# Redesigning a minibinder against a Moritella pilus biosynthesis protein

The starting design is a three-helix minibinder of 67 residues. Its target is the toxin co-regulated pilus biosynthesis protein Q C-terminal domain-containing protein from an unclassified Moritella, possibly just one domain of it.

Target sequence: MKFSLVPQIGAMLLLVTTTVTAQTVEIKSGTYGPQWANDIHGEQSVKELRKVVVELQAEVNLYQNIFNEFGDKLTSKLLTMTHTLDTRNKAINYIETKNGQQYAGIIPGSLKTQLYSLADRVGIKSVRWINVPKCVDWMIDSTYQIDVSNRESAIGELIEGYNLSYHIYDKDNSLNVTSLQYLEGCQ

Starting design: SKREILERMLAAMDKFEAVEEAPDSDSEEGERELIKYYAQVVYLMREFLETDDDDDDDLRRWMERRQ

All structures and outcomes here are model predictions, plausible but untested by experiment.

The binder's second helix lies along a largely helical target surface, from V46 and L49 to Y63 and F67. Its first helix covers target L74, K77 and M81, the loop between these helices reaches target R88, and its third helix rests on target F70. Each trial alters the current lead, initially this design, and changes always refer to binder residues.

## Trial 1: Y43A and M63A

Problem: What happens when Y43 in helix 2 and M63 in helix 3 both become alanine?

Solution: The variant scores far below the current lead and is dropped. Y43 normally lies against target G33 and P34, and M63 against target F70. Losing nonpolar surface could matter at either site, but the variant has no reliable pose to show which.

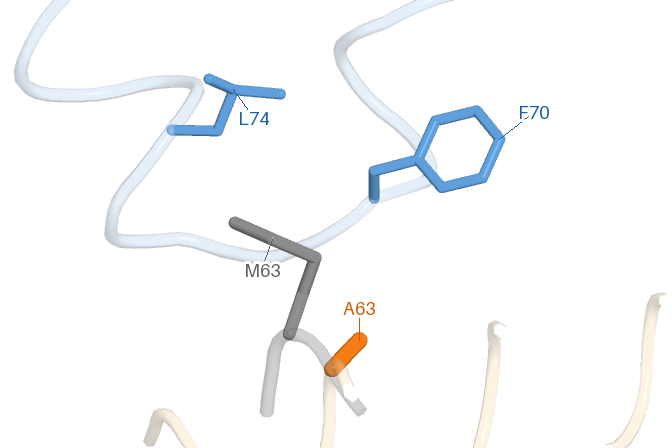
M63A near target F70 and L74, with the variant overlaid on the earlier pose (old side chain gray, new orange, target residues blue). Each close-up shows one of several predicted models, with close polar atoms joined by dashes; the discussion ignores those that don't recur across predictions.

## Trial 2: R46K and L49F

Problem: How do R46K and L49F, both in helix 2, affect the design?

Solution: Predicted binding is about the same, and neither change is kept. K46 preserves arginine's salt bridge to target E59. F49 still touches target Y63 and I66 but trades F67 for E69 and F70. The binder shifts, with gains and losses elsewhere that may cancel.

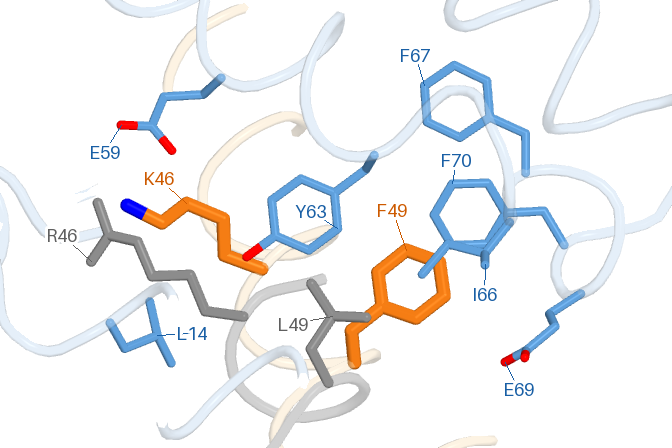
R46K and L49F near target E59, Y63, I66 and F70.

## Trial 3: L34V and K36H

Problem: What follows from making L34V and K36H in helix 2?

Solution: The pair underperforms in silico and is discarded. V34 still meets target R88, while H36 retains target I40 and adds N38 and a hydrogen bond to A37's backbone. Binder E20 loses its hydrogen bond to target T84. Valine's weaker helix preference might contribute, but neither change is tested alone.

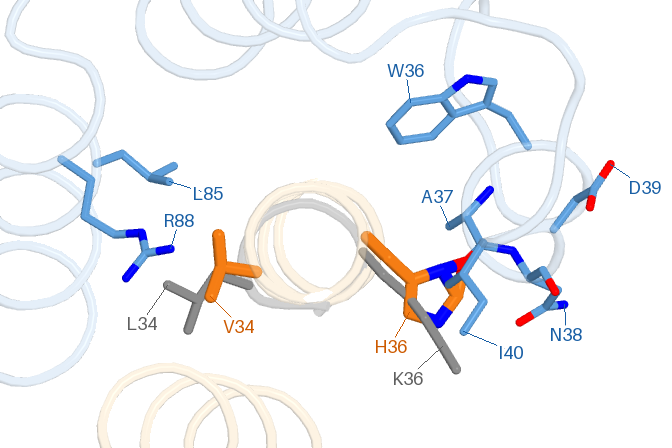
L34V and K36H near target A37, N38, I40 and R88.

## Trial 4: F48Q

Problem: How does glutamine compare with F48 in helix 2?

Solution: F48Q gives a poorer predicted binder, so phenylalanine stays. Both side chains touch target F67 and F70, but a polar amide probably suits these rings less well than another aromatic ring does.

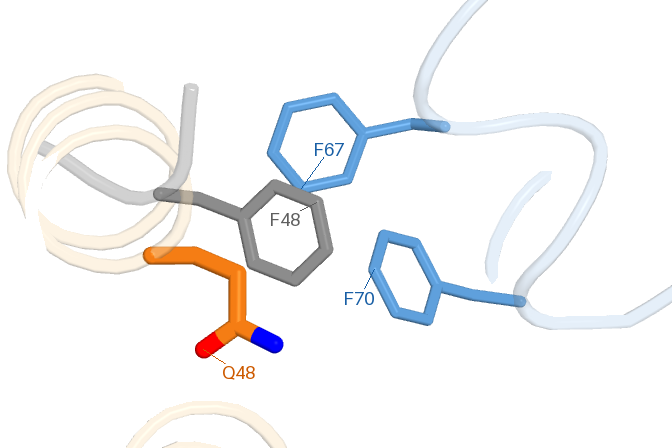
F48Q beside target F67 and F70.

## Trial 5: D26Y

Problem: What does tyrosine do in place of D26, in the loop before helix 2?

Solution: D26Y is computed to be favorable and becomes the current lead. Aspartate only grazes target R88, whereas tyrosine rests against both R88 and S117. The broad ring likely helps by covering surface that the short acid cannot reach.

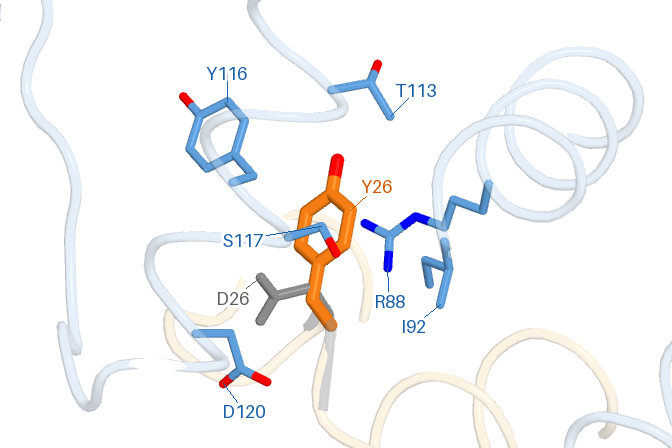
D26Y near target R88 and S117, with the old binder overlaid on the new pose.

## Trial 6: E31F and M63A

Problem: How does E31F in helix 2 fare alongside M63A in helix 3?

Solution: Together they outperform the current lead in silico, and both are carried forward. Position 31 gives up salt bridges to target R50 and R88, and its new ring nestles among target L49, V53, L85, R88, N89 and I92. Filling this largely hydrophobic site is a plausible, though not isolated, cause. A63 still touches target F70, and its acceptance here casts suspicion on Y43A in trial 1.

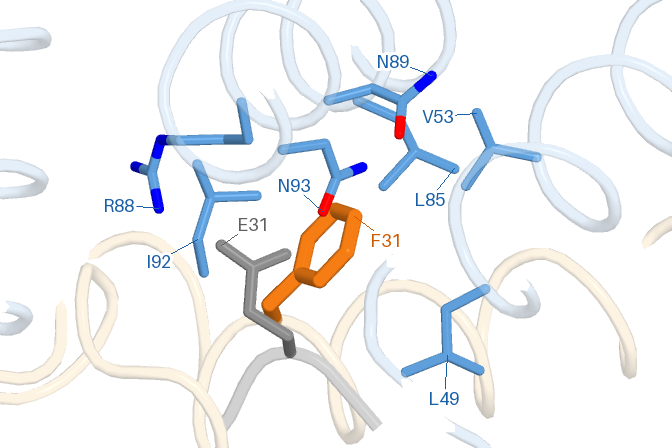
E31F among target L49, V53, L85, R88, N89 and I92.

## Trial 7: M45D and A63V

Problem: What is the effect of M45D in helix 2 with A63V in helix 3?

Solution: These changes are predicted to destabilize the complex greatly and are rejected. Methionine lies against target Y63 and F67, while aspartate puts a charge against nonpolar I66 and F67, which is probably costly. V63 makes only slight contact with target F70 and may share the blame.

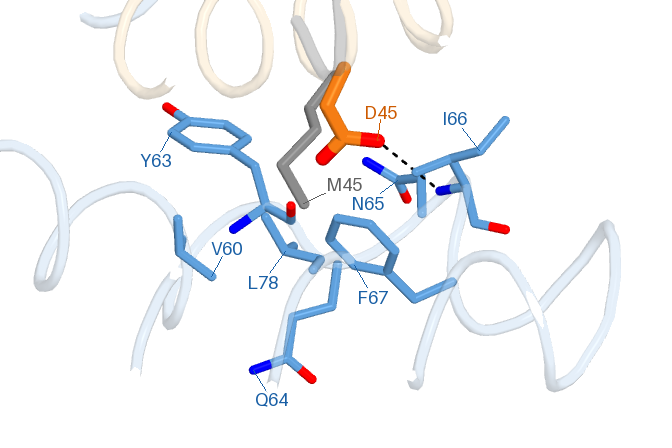
M45D near target Y63, I66 and F67.

## Trial 8: Y26D and R60F

Problem: What happens if loop residue 26 returns to aspartate and R60 in helix 3 becomes phenylalanine?

Solution: The variant scores below the current lead, which stands. Y26, now lying against target R88, T113 and Y116, gives way to an acid that hardly reaches R88. F60 loses arginine's contacts with target E69 and F70. Given trial 5, the missing tyrosine could be explanation enough.

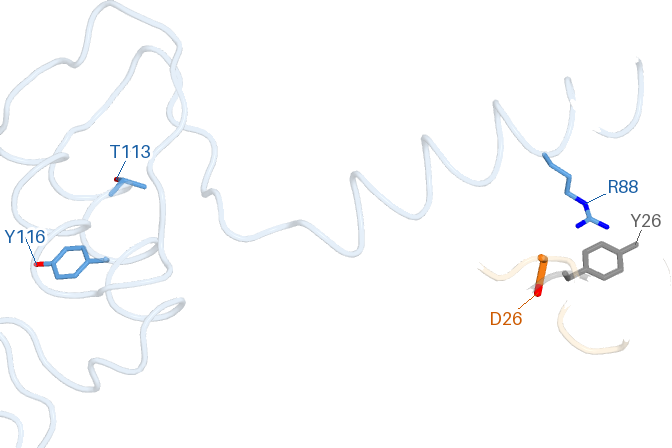
Y26D near target R88, T113 and Y116.

## Trial 9: R60H and E64R

Problem: How does helix 3 respond to R60H and E64R?

Solution: The variant scores level with the current lead and is not adopted. H60 keeps target E69 but leaves F70. E64 merely brushes target G71, and R64 finds no lasting partner, suggesting that this edge contributes little.

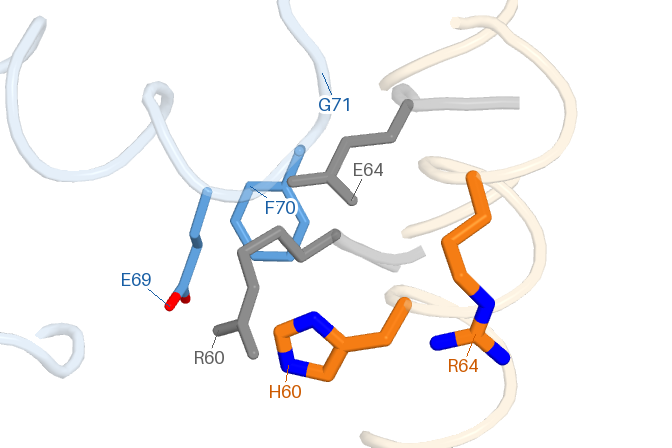
R60H and E64R near target E69, F70 and G71.

## Trial 10: F31R and K36E

Problem: What comes of placing F31R and K36E in helix 2?

Solution: The result is a far poorer predicted binder and is set aside. The model cannot place it confidently, so its contacts are unknown. K36 hardly engages the target beforehand, making F31R the likelier cause: it would bring positive charge into a hydrophobic site bordered by target R88.

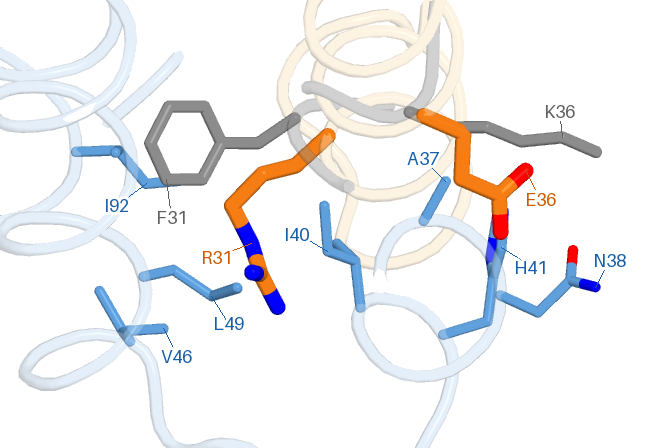
F31R and K36E near target I40, L49 and I92, with the variant overlaid on the earlier pose.

## Trial 11: L59F

Problem: How does phenylalanine compare with L59 in helix 3?

Solution: L59F is computed to be unfavorable, and leucine remains. Either residue touches target F70, but binder R60 loses its hold on that ring. Crowding is possible, though the contacts do not settle the cause.

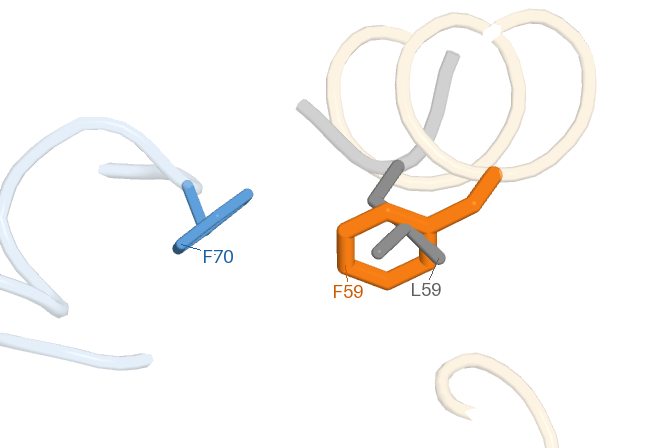
L59F beside target F70, with the old binder overlaid on the new pose.

## Trial 12: S25Q and Q67H

Problem: What do S25Q in the loop and Q67H at the C-terminus do?

Solution: Predicted binding hardly moves, so the current lead stays. Q25 loses serine's side-chain hydrogen bond to target R88 but keeps the backbone one, which may suffice. H67 gives up only a glancing contact with target K73.

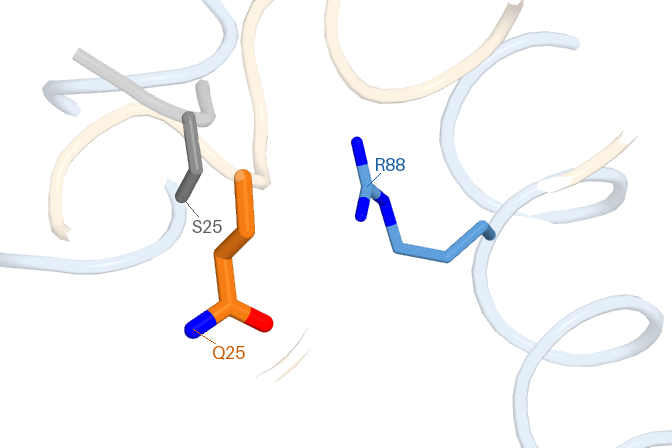
S25Q beside target R88.

## Trial 13: F31E and I35L

Problem: How does helix 2 fare with F31E and I35L?

Solution: This combination underperforms in silico and is dropped. E31 touches target V46 and forms a salt bridge with R50, but vacates the ring's site. L35 keeps target L49 and V53 and trades I40 for R50 and L85. As in trial 6, hydrophobic filling seems worth more here than charge pairing.

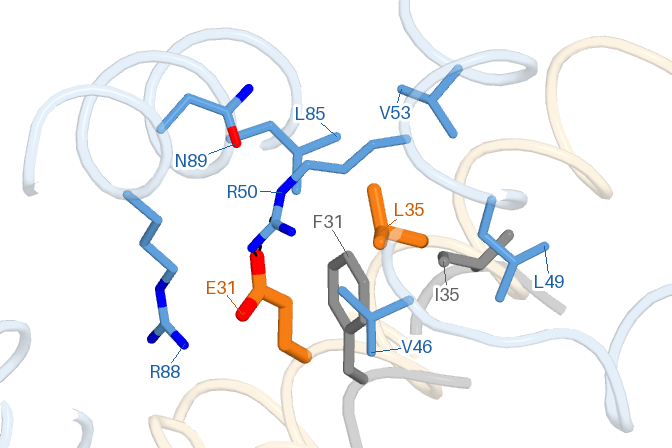
F31E and I35L near target L49, R50, V53 and L85.

## Trial 14: E20G and A63L

Problem: What results from E20G in helix 1 with A63L in helix 3?

Solution: The pair is computed to be roughly neutral and is not kept. G20 loses glutamate's hydrogen bond to target T84, but its backbone bonds to target R88, perhaps compensating. Leucine meets target F70 just as alanine does, so extra bulk brings no evident benefit.

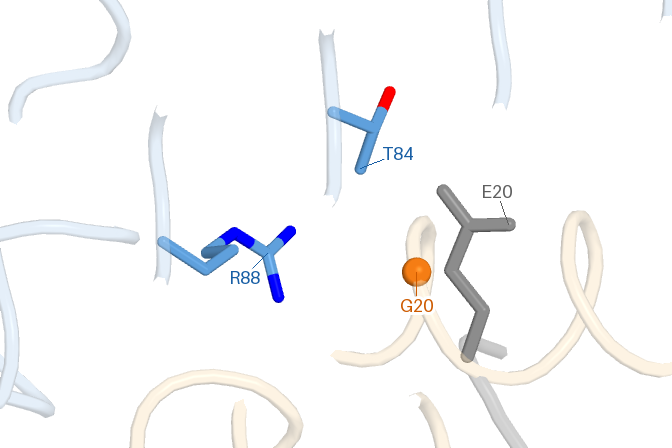
E20G near target T84 and R88.

## Trial 15: Y26G and F31A

Problem: What happens with Y26G in the loop and F31A in helix 2?

Solution: The variant scores far below the current lead and is discarded. G26 scarcely reaches target R88, and A31 only skims target V46. Both rings' broad contacts vanish, which likely explains the drop, though their shares cannot be separated.

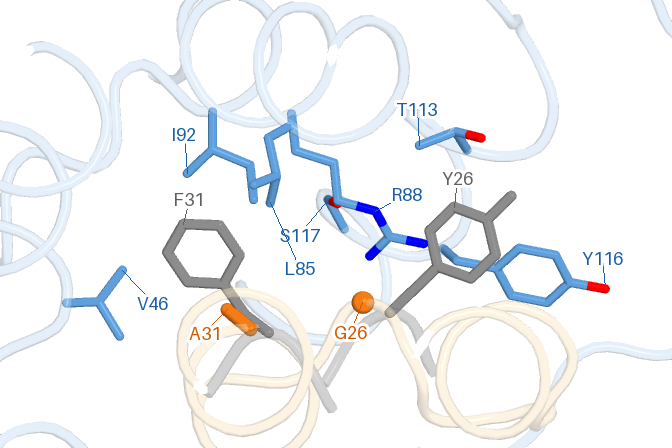
Y26G and F31A near target V46, R88, I92 and Y116.

## Trial 16: M13D and K36V

Problem: How does M13D in helix 1 combine with K36V in helix 2?

Solution: The pair is computed to be strongly unfavorable, and neither is kept. M13 spans target L74, K77, L78 and M81. Aspartate loses both leucines and forms a salt bridge with K77, while binder D14 loses its own. V36 settles against target A37. Charge on a hydrophobic patch is the likelier problem.

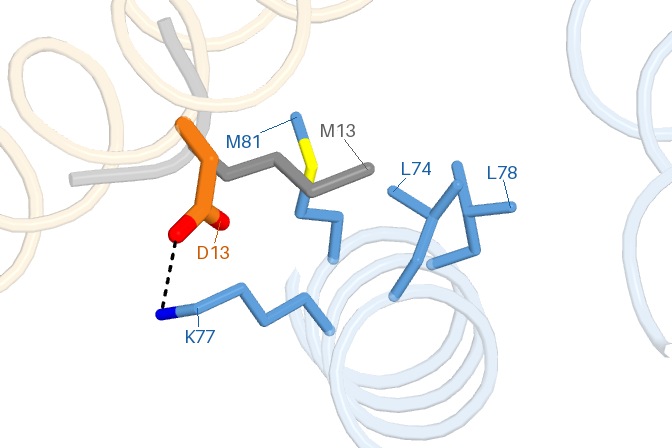
M13D among target L74, K77, L78 and M81.

## Trial 17: Y38E and Q67D

Problem: What do Y38E in helix 2 and Q67D at the C-terminus do?

Solution: They are predicted to stabilize the complex, and both enter the current lead. E38 retains target L56, V60, M81 and L85 but loses Q57 and the hydrogen bond to T82. Binder L34 and I35 now reach target L85. D67 hydrogen-bonds to the backbone of target D72 and K73, despite D72's like charge. These gains may outweigh placing an acid among nonpolar residues, but neither change can be credited alone.

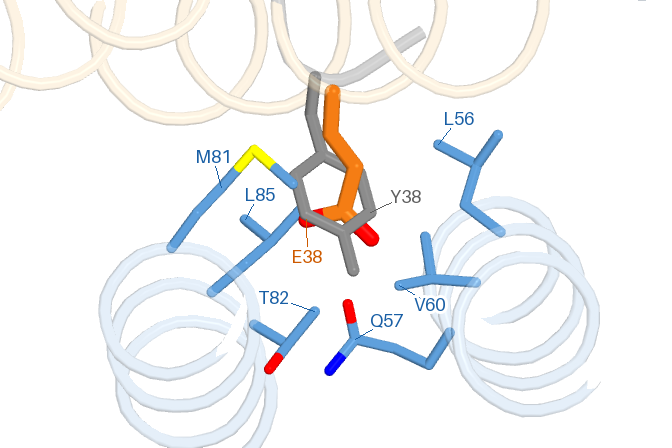
Y38E among target L56, V60, M81 and L85.

## Trial 18: R60H

Problem: What does R60H in helix 3 do on its own?

Solution: The variant scores about the same, so arginine stays. R60 now forms a salt bridge with target E69 and touches F70, while histidine only brushes them. As trial 9 also suggests, these contacts seem dispensable.

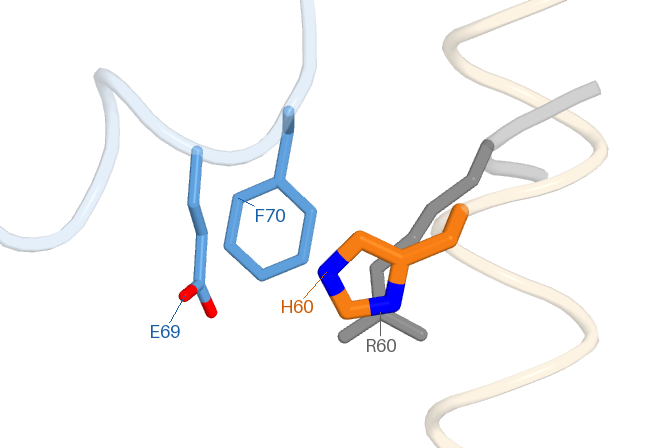
R60H near target E69 and F70.

## The final design

The best design comes from trial 17 and carries D26Y, E31F, Y38E, M63A and Q67D. It is a far better predicted binder than the start, with a confidently modelled interface.

Final sequence: SKREILERMLAAMDKFEAVEEAPDSYSEEGFRELIKYEAQVVYLMREFLETDDDDDDDLRRWAERRD

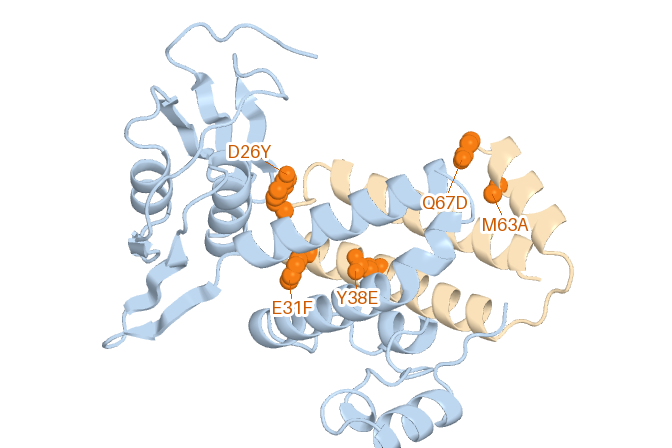
The final complex, with the target pale blue, the binder pale orange and side chains that differ from the start as orange spheres.

## What this target wants from a binder

The predictions favor aromatic rings at three binder positions: tyrosine at 26 against target R88, T113 and Y116, phenylalanine at 31 among target L49, V53, L85 and I92, and phenylalanine at 48 against target F67 and F70. They also favor leucine over phenylalanine at 59.

Paired changes support, less directly, keeping methionines at 13 and 45 on their hydrophobic patches and tyrosine at 43. E38 and D67 are favored as a pair, while positions 20, 25, 60, 63 and 64 appear more forgiving.

The main things to avoid are stripping away those rings and putting charge at 13, 31 or 45. In these predictions, a new salt bridge does not make up for lost hydrophobic packing.